# Step notes on a two-helix minibinder for a Pseudomonas methyltransferase domain

The surface covered here is a mixed one: an N-terminal helix carrying both charged and greasy side chains, a patch of aromatic residues on neighboring strands and loops, and a few exposed polar loops between them. It belongs to a methyltransferase domain-containing protein from Pseudomonas. The binder is a 63-residue minibinder that lays two helices across it. All structures and binding outcomes below are computed predictions, not experimental findings.

Target sequence: MDRQDFHRATRGAPPHPSLLQVLEHWHDAPGLALDLGCGSGRDTHELLRRGWRVLAIDSNAAGLRHLTEGLPTGQAERLRTRCERFQDTALPNAQLINSSFALPFCPPADFPRLWQGIEAALERGGLFAGHFFGERDQWQGRDGMSFHTREAAQALFQGWETLRFEEHEWQGKTAVGGIKHWHIFAVVARRA

Starting binder sequence: DREEELEELFREFKEFQRELREFQEEYRRRRGDGEDDEEYRRKMRRYHFMMYVLEREYNRLEQ

Here is the predicted structure of the unmutated complex.
Amino acid sequence: MDRQDFHRATRGAPPHPSLLQVLEHWHDAPGLALDLGCGSGRDTHELLRRGWRVLAIDSNAAGLRHLTEGLPTGQAERLRTRCERFQDTALPNAQLINSSFALPFCPPADFPRLWQGIEAALERGGLFAGHFFGERDQWQGRDGMSFHTREAAQALFQGWETLRFEEHEWQGKTAVGGIKHWHIFAVVARRA
Amino acid sequence: DREEELEELFREFKEFQRELREFQEEYRRRRGDGEDDEEYRRKMRRYHFMMYVLEREYNRLEQ
Repeated sequence: MDRQDFHRATRGAPPHPSLLQVLEHWHDAPGLALDLGCGSGRDTHELLRRGWRVLAIDSNAAGLRHLTEGLPTGQAERLRTRCERFQDTALPNAQLINSSFALPFCPPADFPRLWQGIEAALERGGLFAGHFFGERDQWQGRDGMSFHTREAAQALFQGWETLRFEEHEWQGKTAVGGIKHWHIFAVVARRA
Repeated sequence: DREEELEELFREFKEFQRELREFQEEYRRRRGDGEDDEEYRRKMRRYHFMMYVLEREYNRLEQ
């Protein structure tokens, strides 16, 4: 199977509901949004469709190529991409930072620096939508992945206005077969 | 084998997409309007979590 088929398939999937939820709290003209770990661009495309300027960051070049293909001229003009790890990218000031299930794939040694960068880049009153693996997720202990207790995840947003903090824990299918125990925090917040 | 893992992840992603479409179609037939149903929205979010995680794992291994 051609690896490009994967990127084409993911490109057509709908945006994450957390992105739609955070956008309900934005009442001004669209500004700059950062899409950290954008993949083939499901969330980036939604932001562009809504008039945002987007800086889309992912280390996978094939996904970024599929993200940019065939965009309407107006959307293409508002998009910039960077092919690098998002924890290594100097983040510009932004009004929205979206990261659909990408932050857990930041190595633990890099995570504090990444979070400091996110806090510094997001303007006061700006919005964040993102996801974390909890400590009871079955993948807990995997090299290169970051996990948080509920308390640690909440502490990242100390001083923020937490608009939505969801904890999900369930048994569900995995790519490697069988049932995986999932433990996830989904957060929508406004920087104070 | 990395290639085998990538193919397996892709197969599972396509299976989740199919299941999501079938779930959405079944729900529409039963409800007729798709208005606020916390159970529906919770299941929809979980499908999204699983598909995004598969995409991230695929992209990580592909590199």

In the starting model, binder helix 1 runs along target residues Met1, Phe6 and Ala175, with Phe10 and Phe13 against the N-terminal helix. Binder helix 2 sets Phe49, Met50 and Val53 among the target's Phe101, Trp170, Trp182 and Ile184. Each step changes two residues of the parent sequence, so the two effects cannot be separated within a step.

## Step 1: E7A and F10M

Both mutations are on binder helix 1. Glu7 lies only loosely near target Met1, while Phe10 packs against target Met1, Asp5 and Phe6. The double mutant is expected to be a weaker binder, so the parent sequence stays as it is. Ala7 has no lasting contact, and Met10 rests on Met1, Asp2 and Phe6. Methionine is greasy but has no ring, which may make it a poorer partner for Phe6.

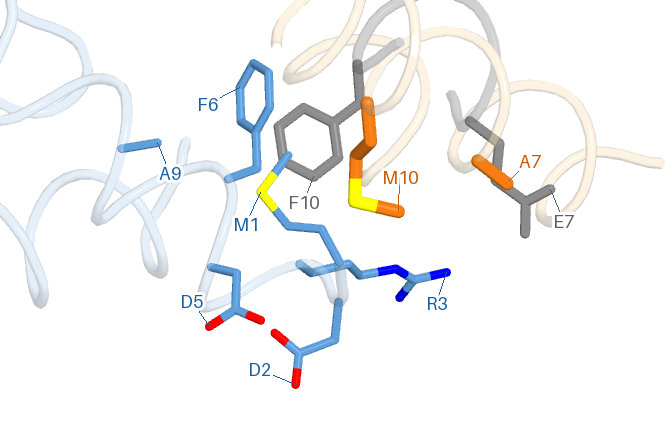
Close-up of F10M and E7A, with the old side chains in gray, the new ones in orange and target residues including Asp2, Asp5 and Phe6 in blue. The close-ups each come from a single predicted structure, whose polar contacts are dashed; the description keeps to bonds found in a majority of the models.

## Step 2: M50D and Y52M

On binder helix 2, Met50 sits between target Trp170 and Trp182. Nearby Tyr52 packs on His16, Arg42, Asp43 and Ser100, and its side chain hydrogen-bonds to Asp43 and the backbone of His16. Predicted affinity decreases sharply with both mutations, and the parent sequence is kept. The model no longer settles on a reliable placement, so there are no new contacts to read. A likely factor is the negative charge of Asp50, which suits a pair of tryptophans badly.

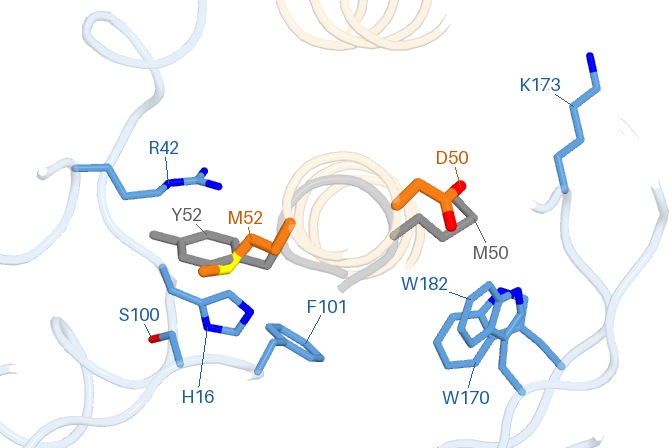
Close-up of Y52M and M50D beside target residues including His16, Arg42, Trp170 and Trp182.

## Step 3: L6R and V53F

Leu6, on binder helix 1, grazes target Arg3. Val53, on helix 2, fills a space lined by target Phe101, Phe133, Trp139 and Trp182. With both changed, the design is predicted to bind far more weakly, and the parent sequence is unchanged. Phe53 still packs on Phe101, Trp139 and Trp182 but loses Phe133. Arg6 now lies near Arg3, and the salt bridge from binder Glu3 to Arg3 disappears. Repulsion between like charges probably contributes.

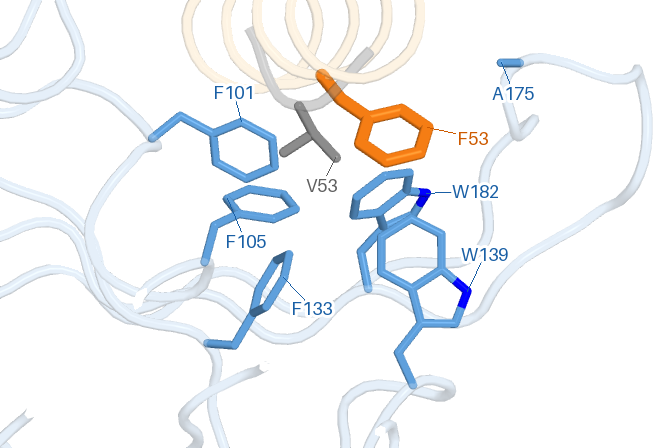
Close-up of V53F among target residues including Phe101, Phe133, Trp139 and Trp182.

## Step 4: R56A and Y58I

Both positions are on binder helix 2. The Arg56 side chain hydrogen-bonds to the backbone of target Gly37 and Ser100 and packs on Phe101, Ala102 and Phe105. Tyr58 packs on Phe6. This pair is expected to be a stronger binder, and both mutations are carried forward into the parent sequence. Ala56 keeps only its contact with Phe105, while Ile58 still covers Phe6. Isoleucine suits a greasy neighbor, but the contacts do not explain why giving up arginine's hydrogen bonds goes with a gain.

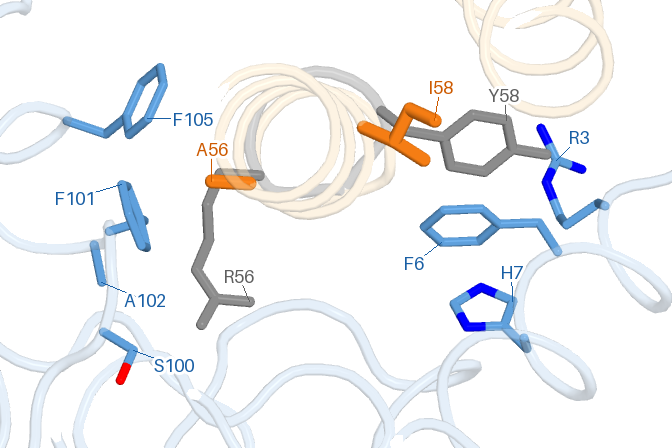
Close-up of R56A and Y58I near target residues including Phe6, Ser100, Phe101 and Phe105.

## Step 5: F10R and V53S

Phe10 now packs on target Arg3 and Phe6, and Val53 still occupies its pocket of Phe101, Phe133, Trp139 and Trp182. The mutations put a charged side chain at the first position and a small polar one at the second. Together they are predicted to bind much more weakly, so the parent sequence keeps Phe10 and Val53. No dependable placement emerges from the model. Swapping two greasy side chains for polar ones probably removes much of what holds the helices to this surface.

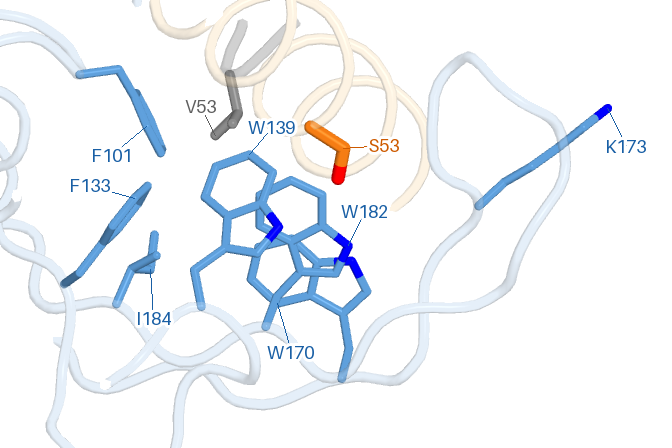
Close-up of V53S near target residues including Phe101, Phe133, Trp139 and Trp182.

## Step 6: M51I and N59S

Met51 has no lasting contact with the target. Asn59, near the end of binder helix 2, lies loosely beside target Phe6, Gly39 and Asn60. A large drop in predicted affinity follows, and neither mutation is kept. Ile51 comes only marginally near Arg42, while Ser59 hydrogen-bonds to Asn60 and packs on it. Elsewhere, Tyr52 loses Pro17 and Glu57 loses Phe105, yet other contacts appear. The contacts do not account for so large a fall.

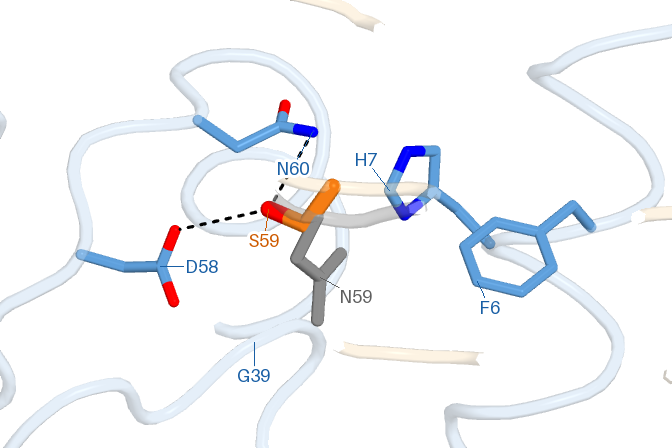
Close-up of N59S near target residues including Phe6, Gly39 and Asn60.

## Step 7: L6Y and K14S

Leu6 again only grazes target Arg3, and Lys14, farther along the same helix, has no stable partner. Even so, the double mutant is expected to be a far weaker binder, and the parent sequence stands. Neither Tyr6 nor Ser14 finds a lasting contact. The whole binder shifts, losing the Glu3 salt bridge to Arg3, the Phe16 contact with Lys173 and the Met50 contact with Trp170. The bulk of tyrosine at position 6 may help push the helix out of place.

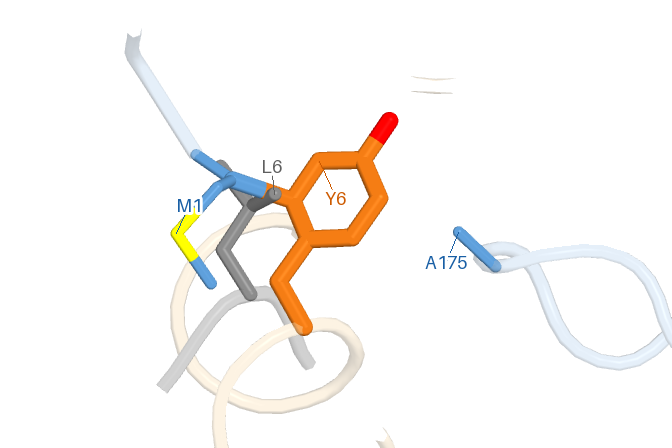
Close-up of L6Y, with the old binder laid onto the new pose and target residues Met1 and Ala175 drawn.

## Step 8: A56L and E62L

Ala56 packs on target Phe105. Glu62, near the binder's C-terminus, forms a salt bridge with Arg3 and a hydrogen bond with His7. Predicted affinity decreases when both become leucine, and the parent sequence remains. Leu56 still touches Phe105, and Leu62 packs on Arg3 and Phe6. Leucine carries no charge, so it cannot replace the salt bridge to Arg3, a plausible part of the loss.

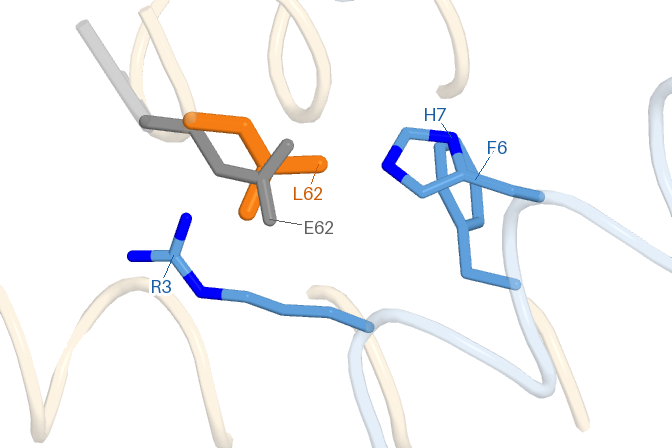
Close-up of E62L, with the old binder laid onto the new pose and target residues Arg3, Phe6 and His7 drawn.

## Step 9: F16Y and L54I

Phe16, on binder helix 1, packs on target Lys173 and Thr174. Leu54, on helix 2, has no steady contact. The new pair is predicted to bind more tightly, so Tyr16 and Ile54 join the parent sequence. The Tyr16 side chain hydrogen-bonds to the backbone of Lys173, while Ile54 remains without a lasting partner. The hydroxyl that tyrosine adds to the ring likely helps at this polar strand edge, though a share from Ile54 cannot be excluded.

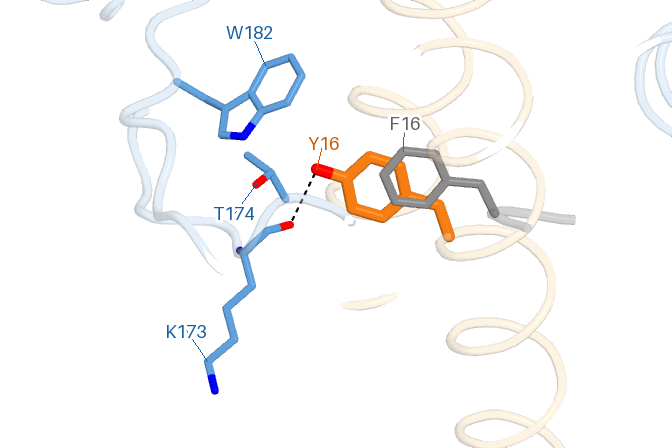
Close-up of F16Y near target residues Lys173, Thr174 and Trp182.

## Step 10: H48M and A56K

His48 has no steady contact in the current parent sequence, and Ala56 packs on target Phe101 and Phe105. With Met48 and Lys56 in place, the design is expected to be a much weaker binder, and both mutations are dropped. Met48 packs on Pro17. Lys56 keeps both phenylalanines, and its side chain hydrogen-bonds to the backbone of Gly37. Lys14 loses its salt bridge with Asp5, and Tyr52 loses Pro17. These local changes do not clearly explain the size of the drop.

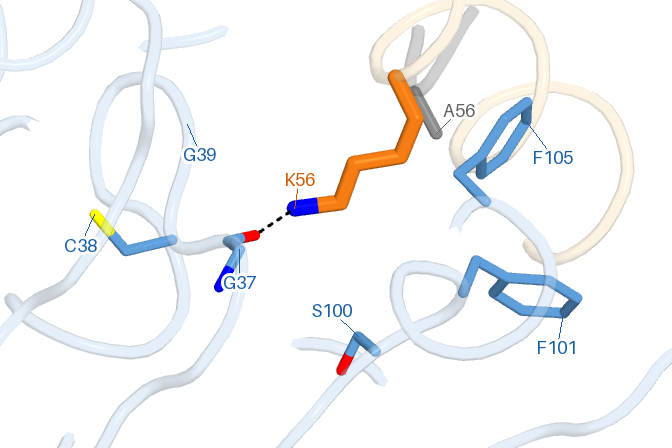
Close-up of A56K near target residues including Gly37, Ser100, Phe101 and Phe105.

## Step 11: Y52T and N59S

Tyr52 packs on target His16, Pro17, Arg42 and Phe101, and the backbone of Asn59 hydrogen-bonds to Asn60. The double mutant is predicted to bind more weakly, leaving the parent sequence in place. Thr52 keeps His16 and Phe101 but no longer reaches Pro17 or Arg42. Ser59 keeps the backbone bond and adds a side-chain hydrogen bond to Asn60. Threonine's smaller size probably explains the lost coverage at position 52.

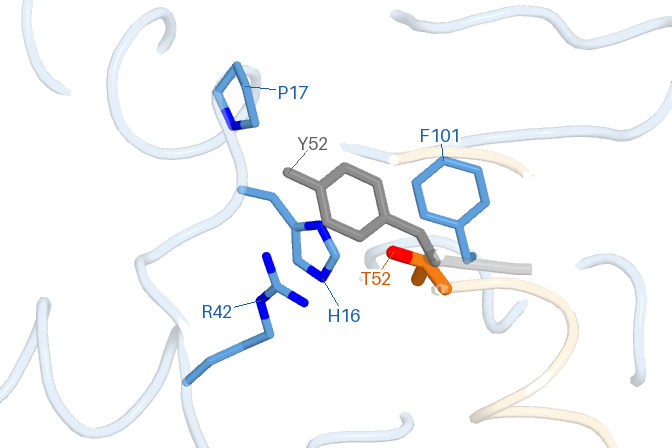
Close-up of Y52T near target residues His16, Pro17, Arg42 and Phe101.

## Step 12: Y52G and I58F

Tyr52 has the same neighbors as before, and Ile58 packs on target Phe6. Removing the first side chain and enlarging the second leaves predicted affinity about the same, so the parent sequence is retained. Gly52 makes only faint contact with His16 and Phe101, while Phe58 packs on both Met1 and Phe6. The larger aromatic surface at position 58 may offset what is lost at position 52.

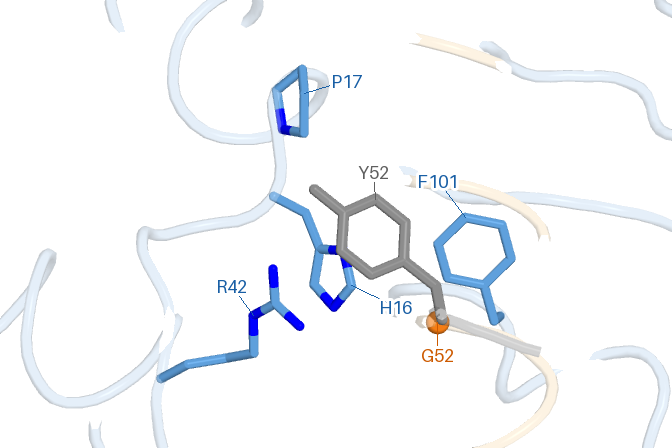
Close-up of Y52G near target residues His16, Pro17, Arg42 and Phe101.

## Step 13: E15L and I58D

Glu15, on binder helix 1, packs on target Ala175, and Ile58 covers Phe6. Predicted affinity falls steeply with Leu15 and Asp58, and the parent sequence holds. The model gives no trustworthy placement, so the new contacts cannot be described. An acidic side chain facing Phe6 is a probable contributor, since it replaces a greasy contact with a charge.

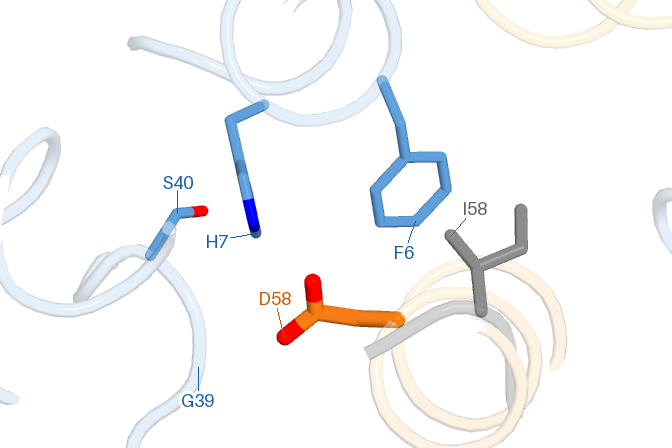
Close-up of I58D near target residues Phe6, His7, Gly39 and Ser40.

## Step 14: F10Q and Y52L

Phe10 packs on target Asp2, Arg3 and Phe6, and Tyr52 on His16, Pro17, Arg42 and Phe101. This combination is expected to be a far weaker binder, and the parent sequence is not altered. The Gln10 side chain hydrogen-bonds to the backbone of Met1 and packs on that residue, but leaves Phe6. Leu52 keeps most of tyrosine's neighbors, losing Pro17. Lys14 also loses its salt bridges with Asp2 and Asp5. Polar glutamine is probably a poor substitute for a ring beside Phe6.

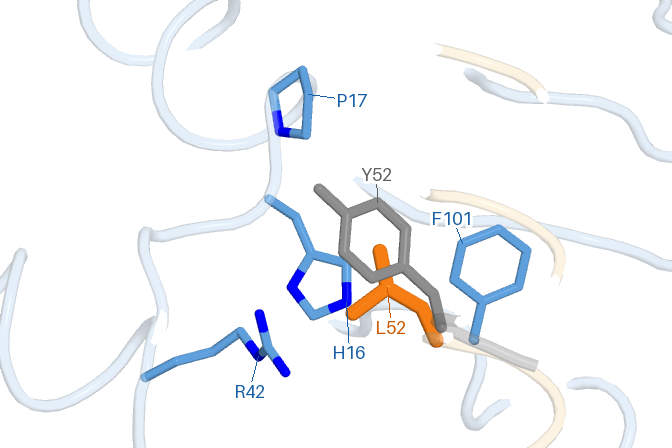
Close-up of Y52L near target residues His16, Pro17, Arg42 and Phe101.

## Step 15: F49H and N59R

Phe49 sits in the aromatic patch against target Phe101, His168, Trp170 and Ile184, and the backbone of Asn59 hydrogen-bonds to Asn60. With both mutations the binder is predicted to bind much more weakly, and the parent sequence is kept. His49 hydrogen-bonds to His16 but gives up His168. Arg59 keeps the backbone bond and packs on Gly39 and Asn60. Histidine is smaller and more polar than phenylalanine, which may suit this largely greasy pocket less well.

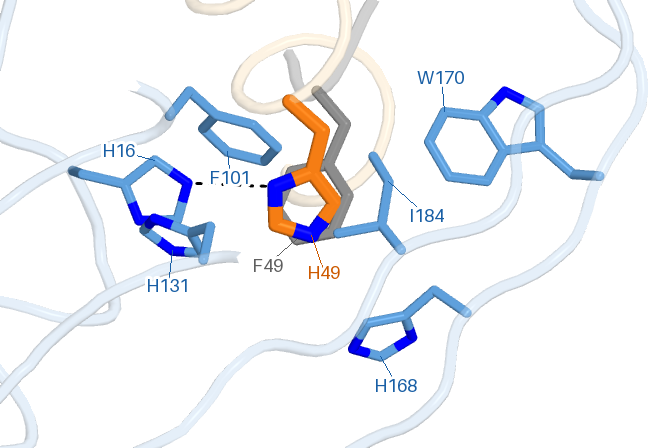
Close-up of F49H near target residues including His16, Phe101, His168 and Trp170.

## The final design

The best design is the parent sequence left by step 9, carrying R56A, Y58I, F16Y and L54I. It is predicted to bind far more tightly than the starting design.

Final binder sequence: DREEELEELFREFKEYQRELREFQEEYRRRRGDGEDDEEYRRKMRRYHFMMYVIEAEINRLEQ

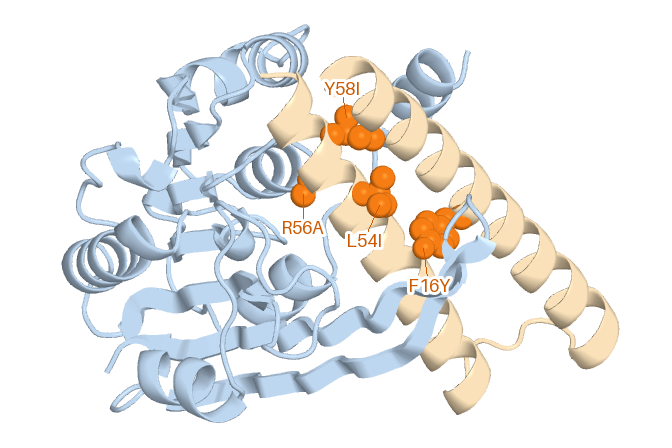
The whole final complex, with the target in pale blue, the binder in pale orange and the side chains that differ from the start as orange spheres.

## What this target wants from a binder

The predictions favor a greasy core on binder helix 2: Phe49, Met50 and Val53 against the target's Phe101, Trp170, Trp182 and Ile184. Polar replacements here all come with large predicted losses, as does the bulkier Phe53, though always beside a second mutation.

Against target Phe6, they favor Phe10 and a greasy residue at position 58. Isoleucine and phenylalanine both appear acceptable at 58, while aspartate is best avoided. At position 16, tyrosine looks better than phenylalanine, with its hydrogen bond to the Lys173 backbone as the likely reason.

Charge matters around the N-terminal helix. Glu3 and Glu62 pair with target Arg3, and Lys14 with Asp2 and Asp5, so an arginine near Arg3 is a risk. Position 56 seems best kept small: alanine arrives with a predicted gain, and leucine and lysine with losses.

Some positions stay uncertain. Tyr52 covers a good deal of surface, yet glycine there, paired with Phe58, costs nothing clear. Changes at Leu6 and Asn59 always accompany predicted losses that their own contacts only partly explain, so the cautious choice is to leave both alone.